A glutamate on the loop near the end of the target chain stood out at this site, lying within reach of two binder helices at once. Alongside it ran a leucine-rich hydrophobic patch, bordered by an aspartate. The target was an immunity repressor, or possibly one domain of it, and its partner was a 77-residue minibinder.

Target sequence: MRRKLQDARIAAELTQAQAGALIGKTQSHYGKVERGLIGLSADEALVLCNRLNISLADLLEIEAEPSD

Starting binder sequence: SALREIAEATIDRAIAAGYIEPSQRESTREFLEGVIRKIRRFGWSDRRRRRVMLVLGEQFFEAARRRGEEAARLAAQ

Predicted starting complex, target first:
């Protein structure tokens, strides 16, 4: 489950179908992406982080800064 | 490599701006090497990996800037 992506979609008040439309995908395809069952292309990741106001690091689940 | 060049440039910029200390160079490099390893796990072309690393490098720099500005604000109290 890509939890930070899911949270960003909900915060943007979008359904999975609407978020899927941002990257030209069906609700079913997007739902699998959000559950972590299939991957994103780099272009799709960049579109989603821009449209959902989520950092690319959070979307990819990569730490953007070292822990203290 | 192109990803490592981006990481080194990011470190250099952060040190020059005073957001990280020169003594933190090696630990910061190790952290960014971890980021690079995670980027390479995606089935993306090298060009796309470079674009993603550029964005992540900017996110790292912005985070370092924010911490540096917070530290400066607290020191002025």
């Amino acid at each position: 489950m890509r939890r930070k992506l899911q949270d960003a979609r909900i915060a943007a008040e979008l359904t999975q179908a609407q978020a899927g439309a941002l990257i030209g995908k069906t609700q079913s395809h997007y739902g699998k992406v959000e559950r972590g069952l299939i991957g994103l292309s780099a272009d799709e990741a960049l579109v989603l982080c821009n449209r959902l106001n989520i950092s690319l690091a959070d979307l990819l689940e990569i730490e953007a800064e070292p822990s203290d | 490599s192109a990803l490592r060049e981006i990481a080194e440039a990011t470190i250099d910029r952060a040190i020059a701006a005073g957001y990280i200390e020169p003594s933190q160079r090696e630990s910061t490099r190790e952290f960014l090497e971890g980021v690079i390893r995670k980027i390479r796990r995606f089935g993306w072309s090298d060009r796309r990996r470079r674009r993603v690393m550029l964005v992540l490098g900017e996110q790292f720099f912005e985070a370092a800037r924010r911490r540096g500005e917070e530290a400066a604000r607290l020191a002025a109290q």

Every structure and every effect on binding described here was predicted by computation, not measured. Each step mutated the working design, meaning the best binder found up to that point.

The first step put isoleucine in place of Phe31, serine in place of Arg51 and proline in place of Leu56. On the binder's second helix, Phe31 had lain along target residues Glu63 to Pro66. On its third, Arg51 had paired with target Asp43, and Leu56 had touched the target's own Leu56 and Ala57. The mutations were predicted to impair binding severely. No reliable complex emerged, perhaps partly because proline disrupts helices.

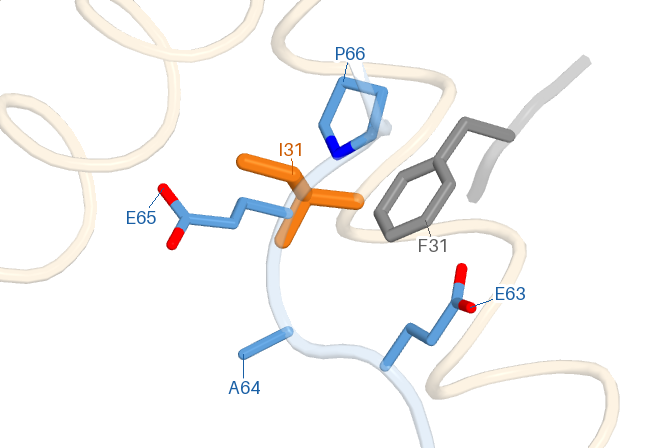
Isoleucine (orange) in place of Phe31 (gray), overlaid on the earlier pose beside target Glu63 to Pro66 (blue). Throughout, dashed lines are the polar contacts of just the one model drawn; only those that persist from model to model count as bonds in the text.

Next came glutamate in place of both Arg51 and Gln59, and tryptophan in place of Phe60. The old residues had contacted target Asp43, Ala57 and Pro66, respectively. Predicted binding was greatly impaired, and the binder's placement became uncertain. Repulsion between the new Glu51 and target Asp43 may have contributed.

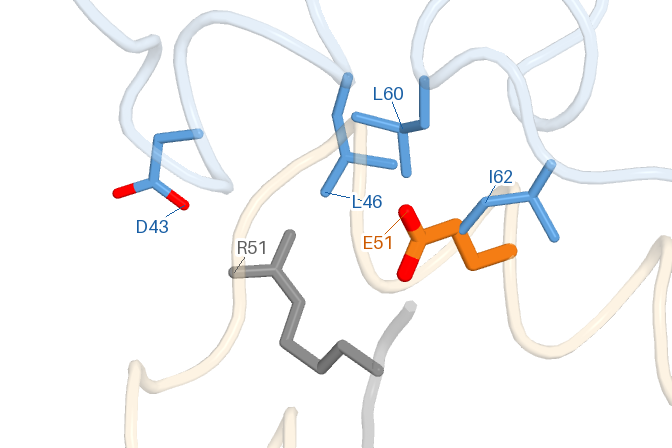
Glutamate in place of Arg51, overlaid on the earlier pose near target Asp43 and Leu46.

The third step introduced tyrosine in place of Phe31 and arginine in place of Ala63, both neighbours of target Glu65. This pair was predicted to improve binding greatly and entered the working design. Tyr31 hydrogen-bonded to the backbone of target Glu63, while Arg63 formed a salt bridge with target Glu65. Either or both could have secured the acidic loop by adding polar bonds to simple packing.

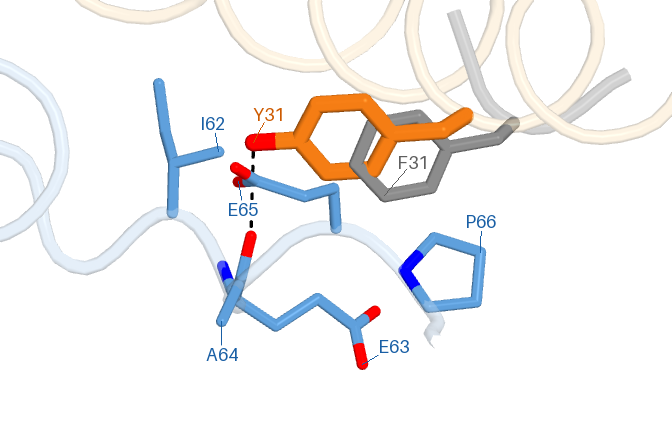
Tyrosine in place of Phe31, beside target Ile62 to Pro66.

Phenylalanine in place of Tyr31 and alanine in place of Arg63 then reverted those loop contacts, together with threonine in place of Val52, which had rested against target Leu56. The prediction was a large impairment of binding, with no dependable pose. Only Thr52 distinguished this variant from the starting binder, suggesting that a hydroxyl suited the hydrophobic patch poorly.

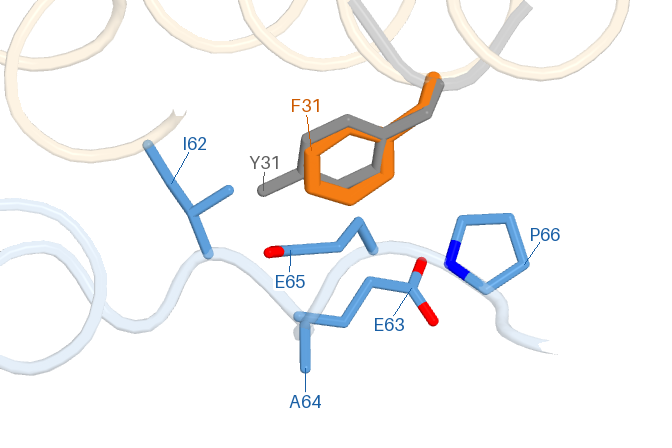
Phenylalanine in place of Tyr31, overlaid on the earlier pose near target Ile62 to Pro66.

The fifth step tried leucine in place of Trp44 and threonine in place of Val55. From a binder loop, Trp44 had hydrogen-bonded to the target's Leu40 backbone and touched its Ser41, Ala42 and Leu60, while Val55 had met its Leu46 and Leu56. Modelled binding was sharply impaired. No convincing arrangement was found, plausibly because both mutations removed nonpolar surface and leucine lacks the indole's hydrogen-bond donor.

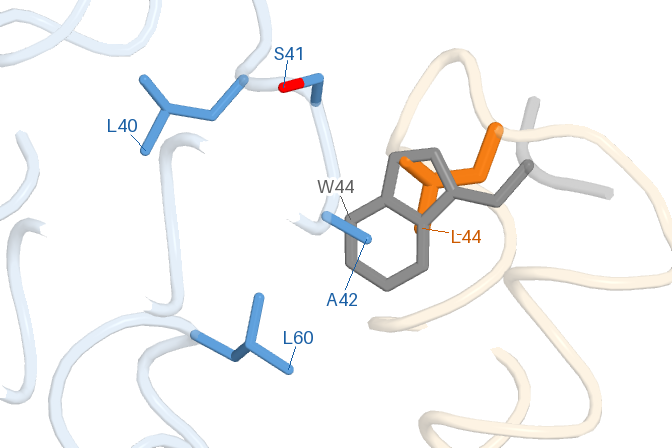
Leucine in place of Trp44, with target Leu40, Ser41, Ala42 and Leu60.

Lysine in place of binder Leu56 was tested alone, where the leucine had nestled among target Leu56, Ala57 and Ile62. It was predicted to impair binding heavily, leaving the complex unresolved. The likely cost was burying a charge among nonpolar side chains.

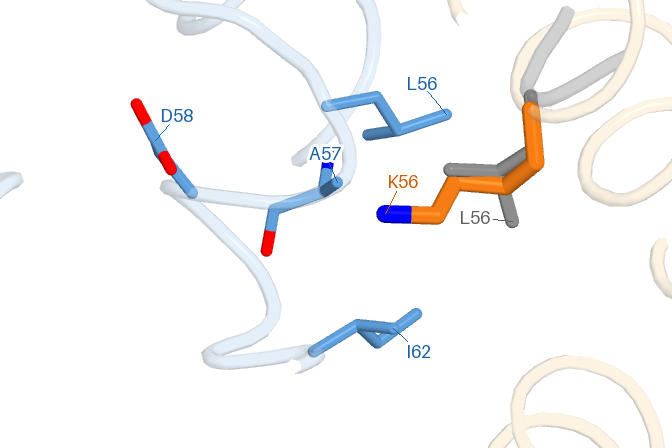
Lysine in place of binder Leu56, overlaid on the earlier pose near target Leu56, Ala57 and Ile62.

The seventh step combined tyrosine in place of Trp44, histidine in place of Phe60 and aspartate in place of Arg63. The tryptophan had bonded to target Leu40, and the others had contacted target Glu65. Computed binding was badly impaired, with no trustworthy pose. An aspartate facing a glutamate was one possible cause, and the smaller rings were another.

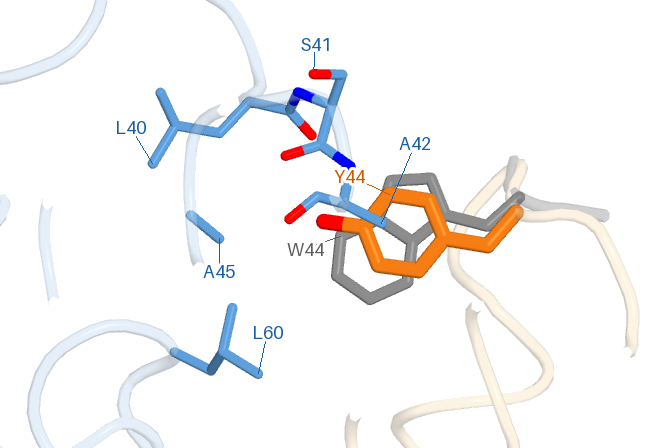
Tyrosine in place of Trp44, overlaid on the earlier pose near target Leu40, Ala42 and Leu60.

Glutamate in place of Gln59 then returned on its own. The glutamine had touched target Ser55 and hydrogen-bonded to the backbone of target Leu56. Binding was predicted to improve, and the mutation was kept. Glu59 bonded to the backbone of both Leu56 and Ala57, at the start of a target helix, where exposed amide groups probably favoured a carboxylate. Its companions in the second step had apparently masked this benefit.

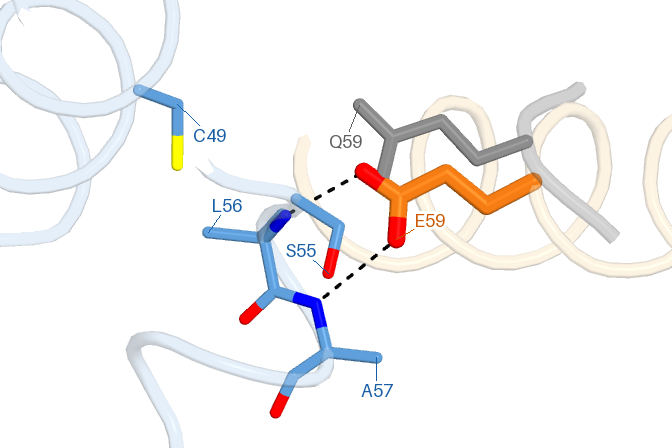
Glutamate in place of Gln59, with target Ser55, Leu56 and Ala57.

The ninth step put leucine in place of Val35, which sat on the second helix against target Ile62. A large impairment of binding was predicted. Leucine still touched the same residue, so the contacts did not explain the result, although the longer side chain may have been crowded.

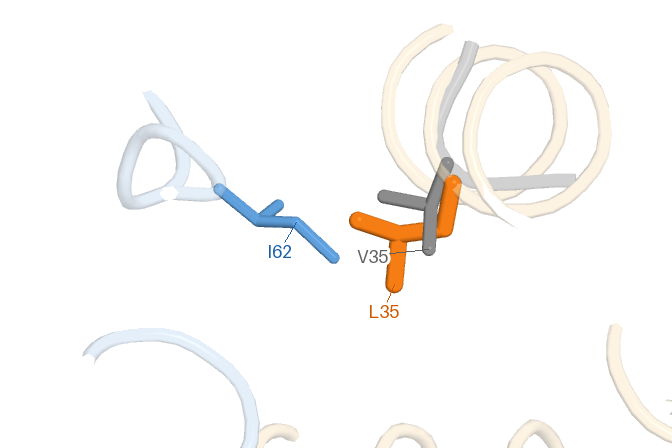
Leucine in place of Val35, beside target Ile62.

Lysine in place of Arg51 altered the residue that formed a salt bridge with target Asp43 and leaned on target Leu46. This was predicted to impair binding, although lysine kept both interactions. Arginine's broad, flat guanidinium group may have engaged the aspartate better than an amine could.

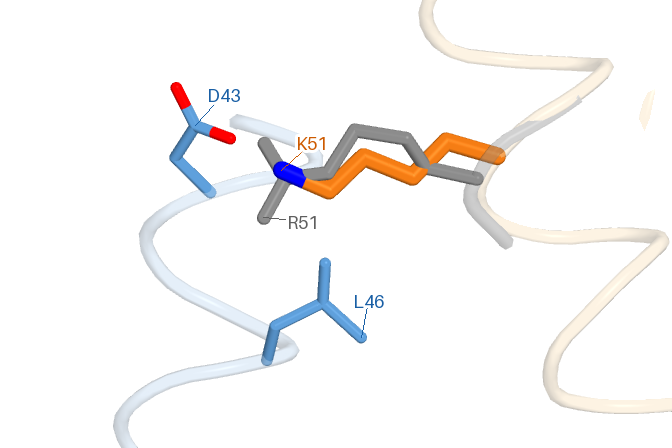
Lysine in place of Arg51, with target Asp43 and Leu46.

The eleventh step brought threonine in place of Trp44, tryptophan in place of Leu56 and threonine in place of Glu59. The leucine had occupied the hydrophobic patch, and the other two had bonded to the target backbone. Together the mutations severely impaired predicted binding, and the binder found no clear position. Lost hydrogen bonds and excess bulk were both plausible causes.

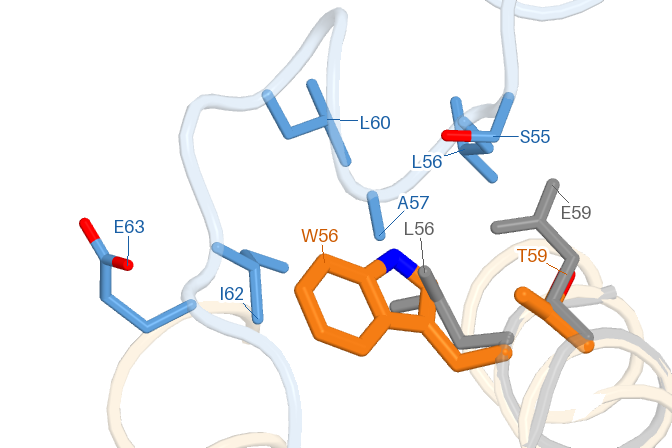
Tryptophan in place of binder Leu56 and threonine in place of Glu59, overlaid on the earlier pose near target Ser55, Leu56, Ala57 and Ile62.

Serine in place of Glu21, glutamate in place of Arg48 and arginine in place of Ala71 followed. Only Arg48 had made steady contact, touching target Ala42 and pairing with target Asp43. The set was predicted to improve binding, and all three mutations joined the working design. Glu48 gave up the salt bridge but hydrogen-bonded to the backbone of target Ala42. A carboxylate at the start of another target helix may have helped, though the other mutations could have contributed indirectly.

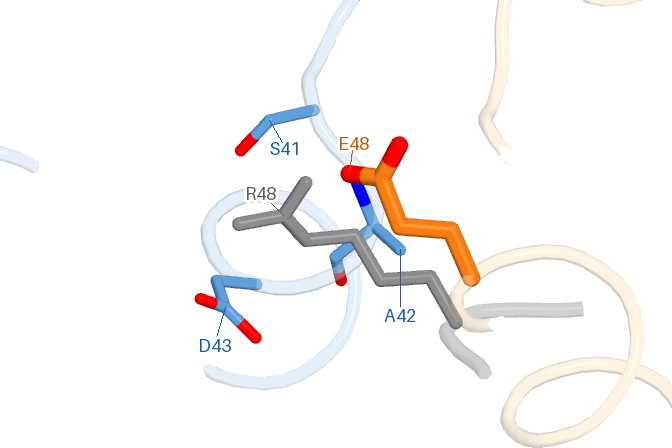
Glutamate in place of Arg48, with target Ser41, Ala42 and Asp43.

The thirteenth step placed glutamate in place of Arg4, which had no lasting target contact, and phenylalanine in place of Tyr31, which had bonded to target Glu63. Predicted binding was impaired. The ring still lay along the loop but made no hydrogen bond, pointing to a role for the tyrosine hydroxyl without excluding an effect of binder Glu4.

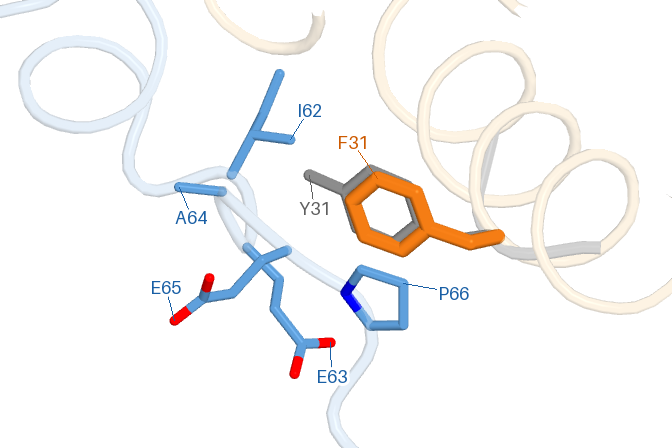
Phenylalanine in place of Tyr31, beside target Ile62 to Pro66.

Isoleucine was then tried in place of both Glu48, the partner of target Ala42, and binder Leu56, which reached target Leu56, Ala57 and Ile62. The model predicted that this would strongly impair binding. Ile48 only grazed target Ala42, Ile56 lost target Ile62, and binder Tyr31 lost its backbone bond. Both the missing carboxylate and the altered branching may have loosened the fit.

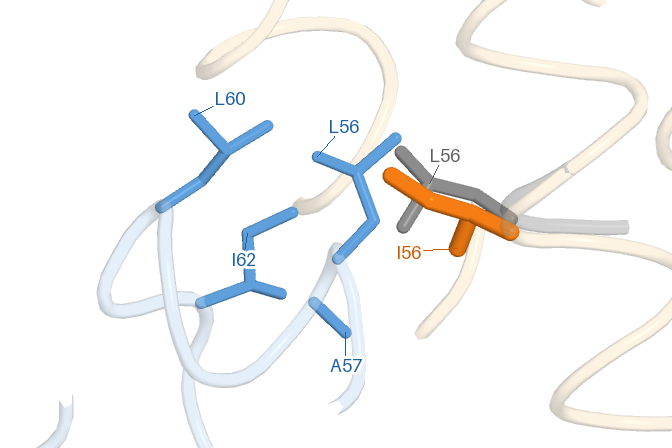
Isoleucine in place of binder Leu56, with target Leu56, Ala57, Leu60 and Ile62.

The fifteenth step used glutamine in place of Glu48, methionine in place of Arg51 and phenylalanine in place of Leu56, whose target partners had included Ala42, Asp43 and Leu56, respectively. Binding was expected to be greatly impaired. The hydrogen bond at binder position 48 and the salt bridge at 51 disappeared, Phe56 missed target Leu56, and binder Glu59 lost its bond to target Ala57. The remaining packing apparently could not compensate.

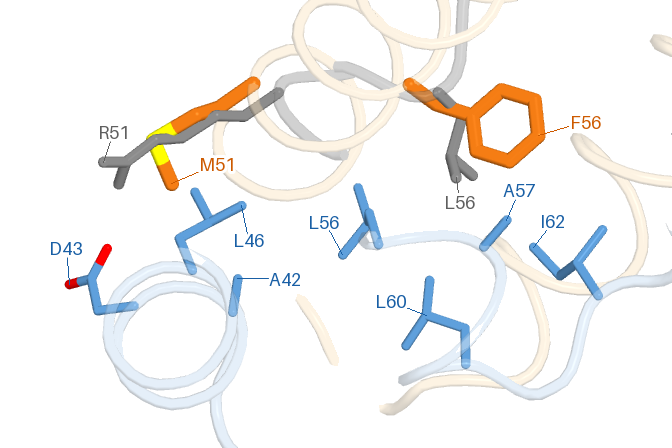
Phenylalanine in place of binder Leu56 and methionine in place of Arg51, with target Asp43, Leu46, Leu56, Ala57 and Ile62.

Serine in place of Trp44 and glutamine in place of Glu59 changed residues that had bonded to the target backbone at Leu40, Leu56 and Ala57. A large predicted impairment of binding followed. Both new side chains merely brushed the target, and binder Glu48 lost its hydrogen bond too, suggesting that these anchors supported one another.

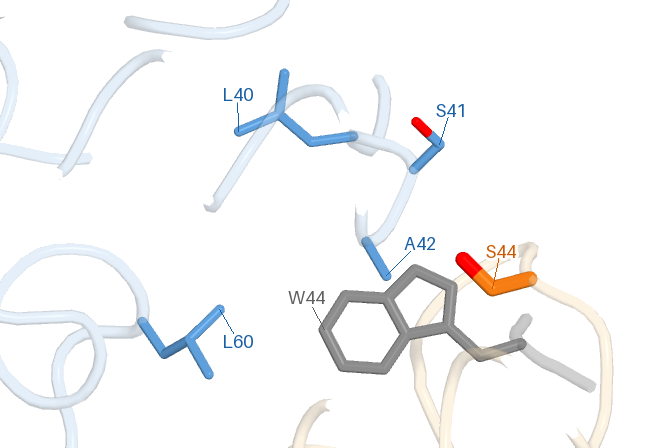
Serine in place of Trp44, with target Leu40, Ser41, Ala42 and Leu60.

The seventeenth step put histidine in place of Arg63, a salt-bridge partner of target Glu65. It was predicted to impair binding. Histidine rested against target Ala64 instead, probably being too short and too seldom charged to hold the glutamate.

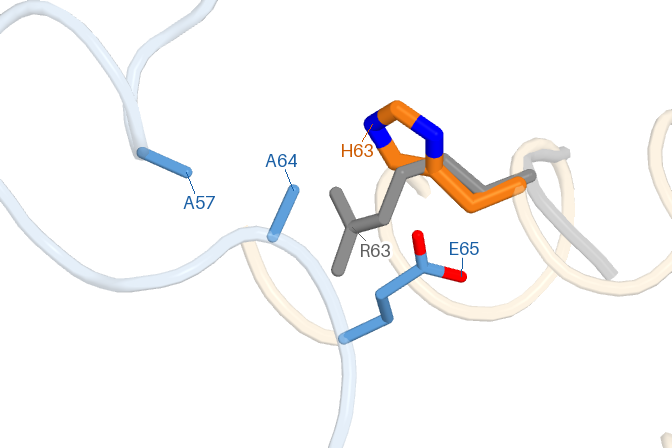
Histidine in place of Arg63, with target Ala57, Ala64 and Glu65.

The best design overall was therefore the one from the twelfth step, carrying Ser21, Tyr31, Glu48, Glu59, Arg63 and Arg71. Its interface was modelled with confidence, and its predicted binding was greatly improved over the start.

Final binder sequence: SALREIAEATIDRAIAAGYISPSQRESTREYLEGVIRKIRRFGWSDRERRRVMLVLGEEFFERARRRGEERARLAAQ

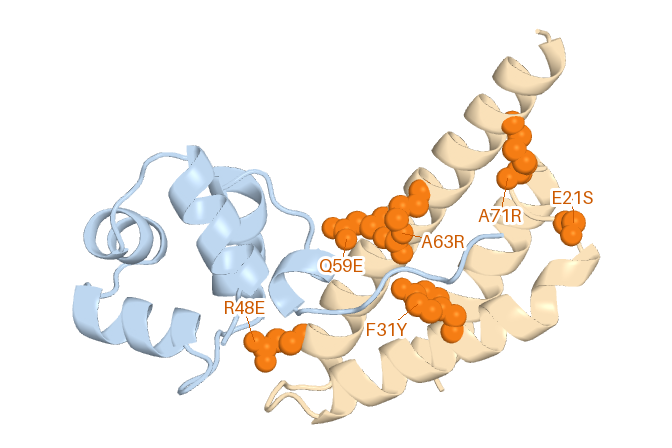
The whole final complex, with the target pale blue, the binder pale orange and side chains that differ from the start as orange spheres.

Against this target, the predictions favoured a closely fitted hydrophobic centre, with binder Val35, Val52, Val55 and Leu56 covering the target's Leu46, Leu56, Ala57 and Ile62. Around it they favoured side chains that hydrogen-bonded to exposed target backbone: the binder's Trp44 and Tyr31, which also supplied aromatic packing, and its Glu59 and, less certainly, Glu48 at the starts of target helices. Arginine was the preferred partner for the acidic side chains, at binder position 51 for target Asp43 and at 63, alongside Arg67, for target Glu65.

The predictions argued against charge at binder position 56 and, from combined mutations only, against proline or reshaped side chains there, polar replacements for the central valines, smaller residues at 44 and acids at 51 or 63. Even conservative exchanges, such as leucine in place of Val35 or lysine in place of Arg51, were disfavoured, so the modelled site appeared to need a matching shape as well as matching chemistry.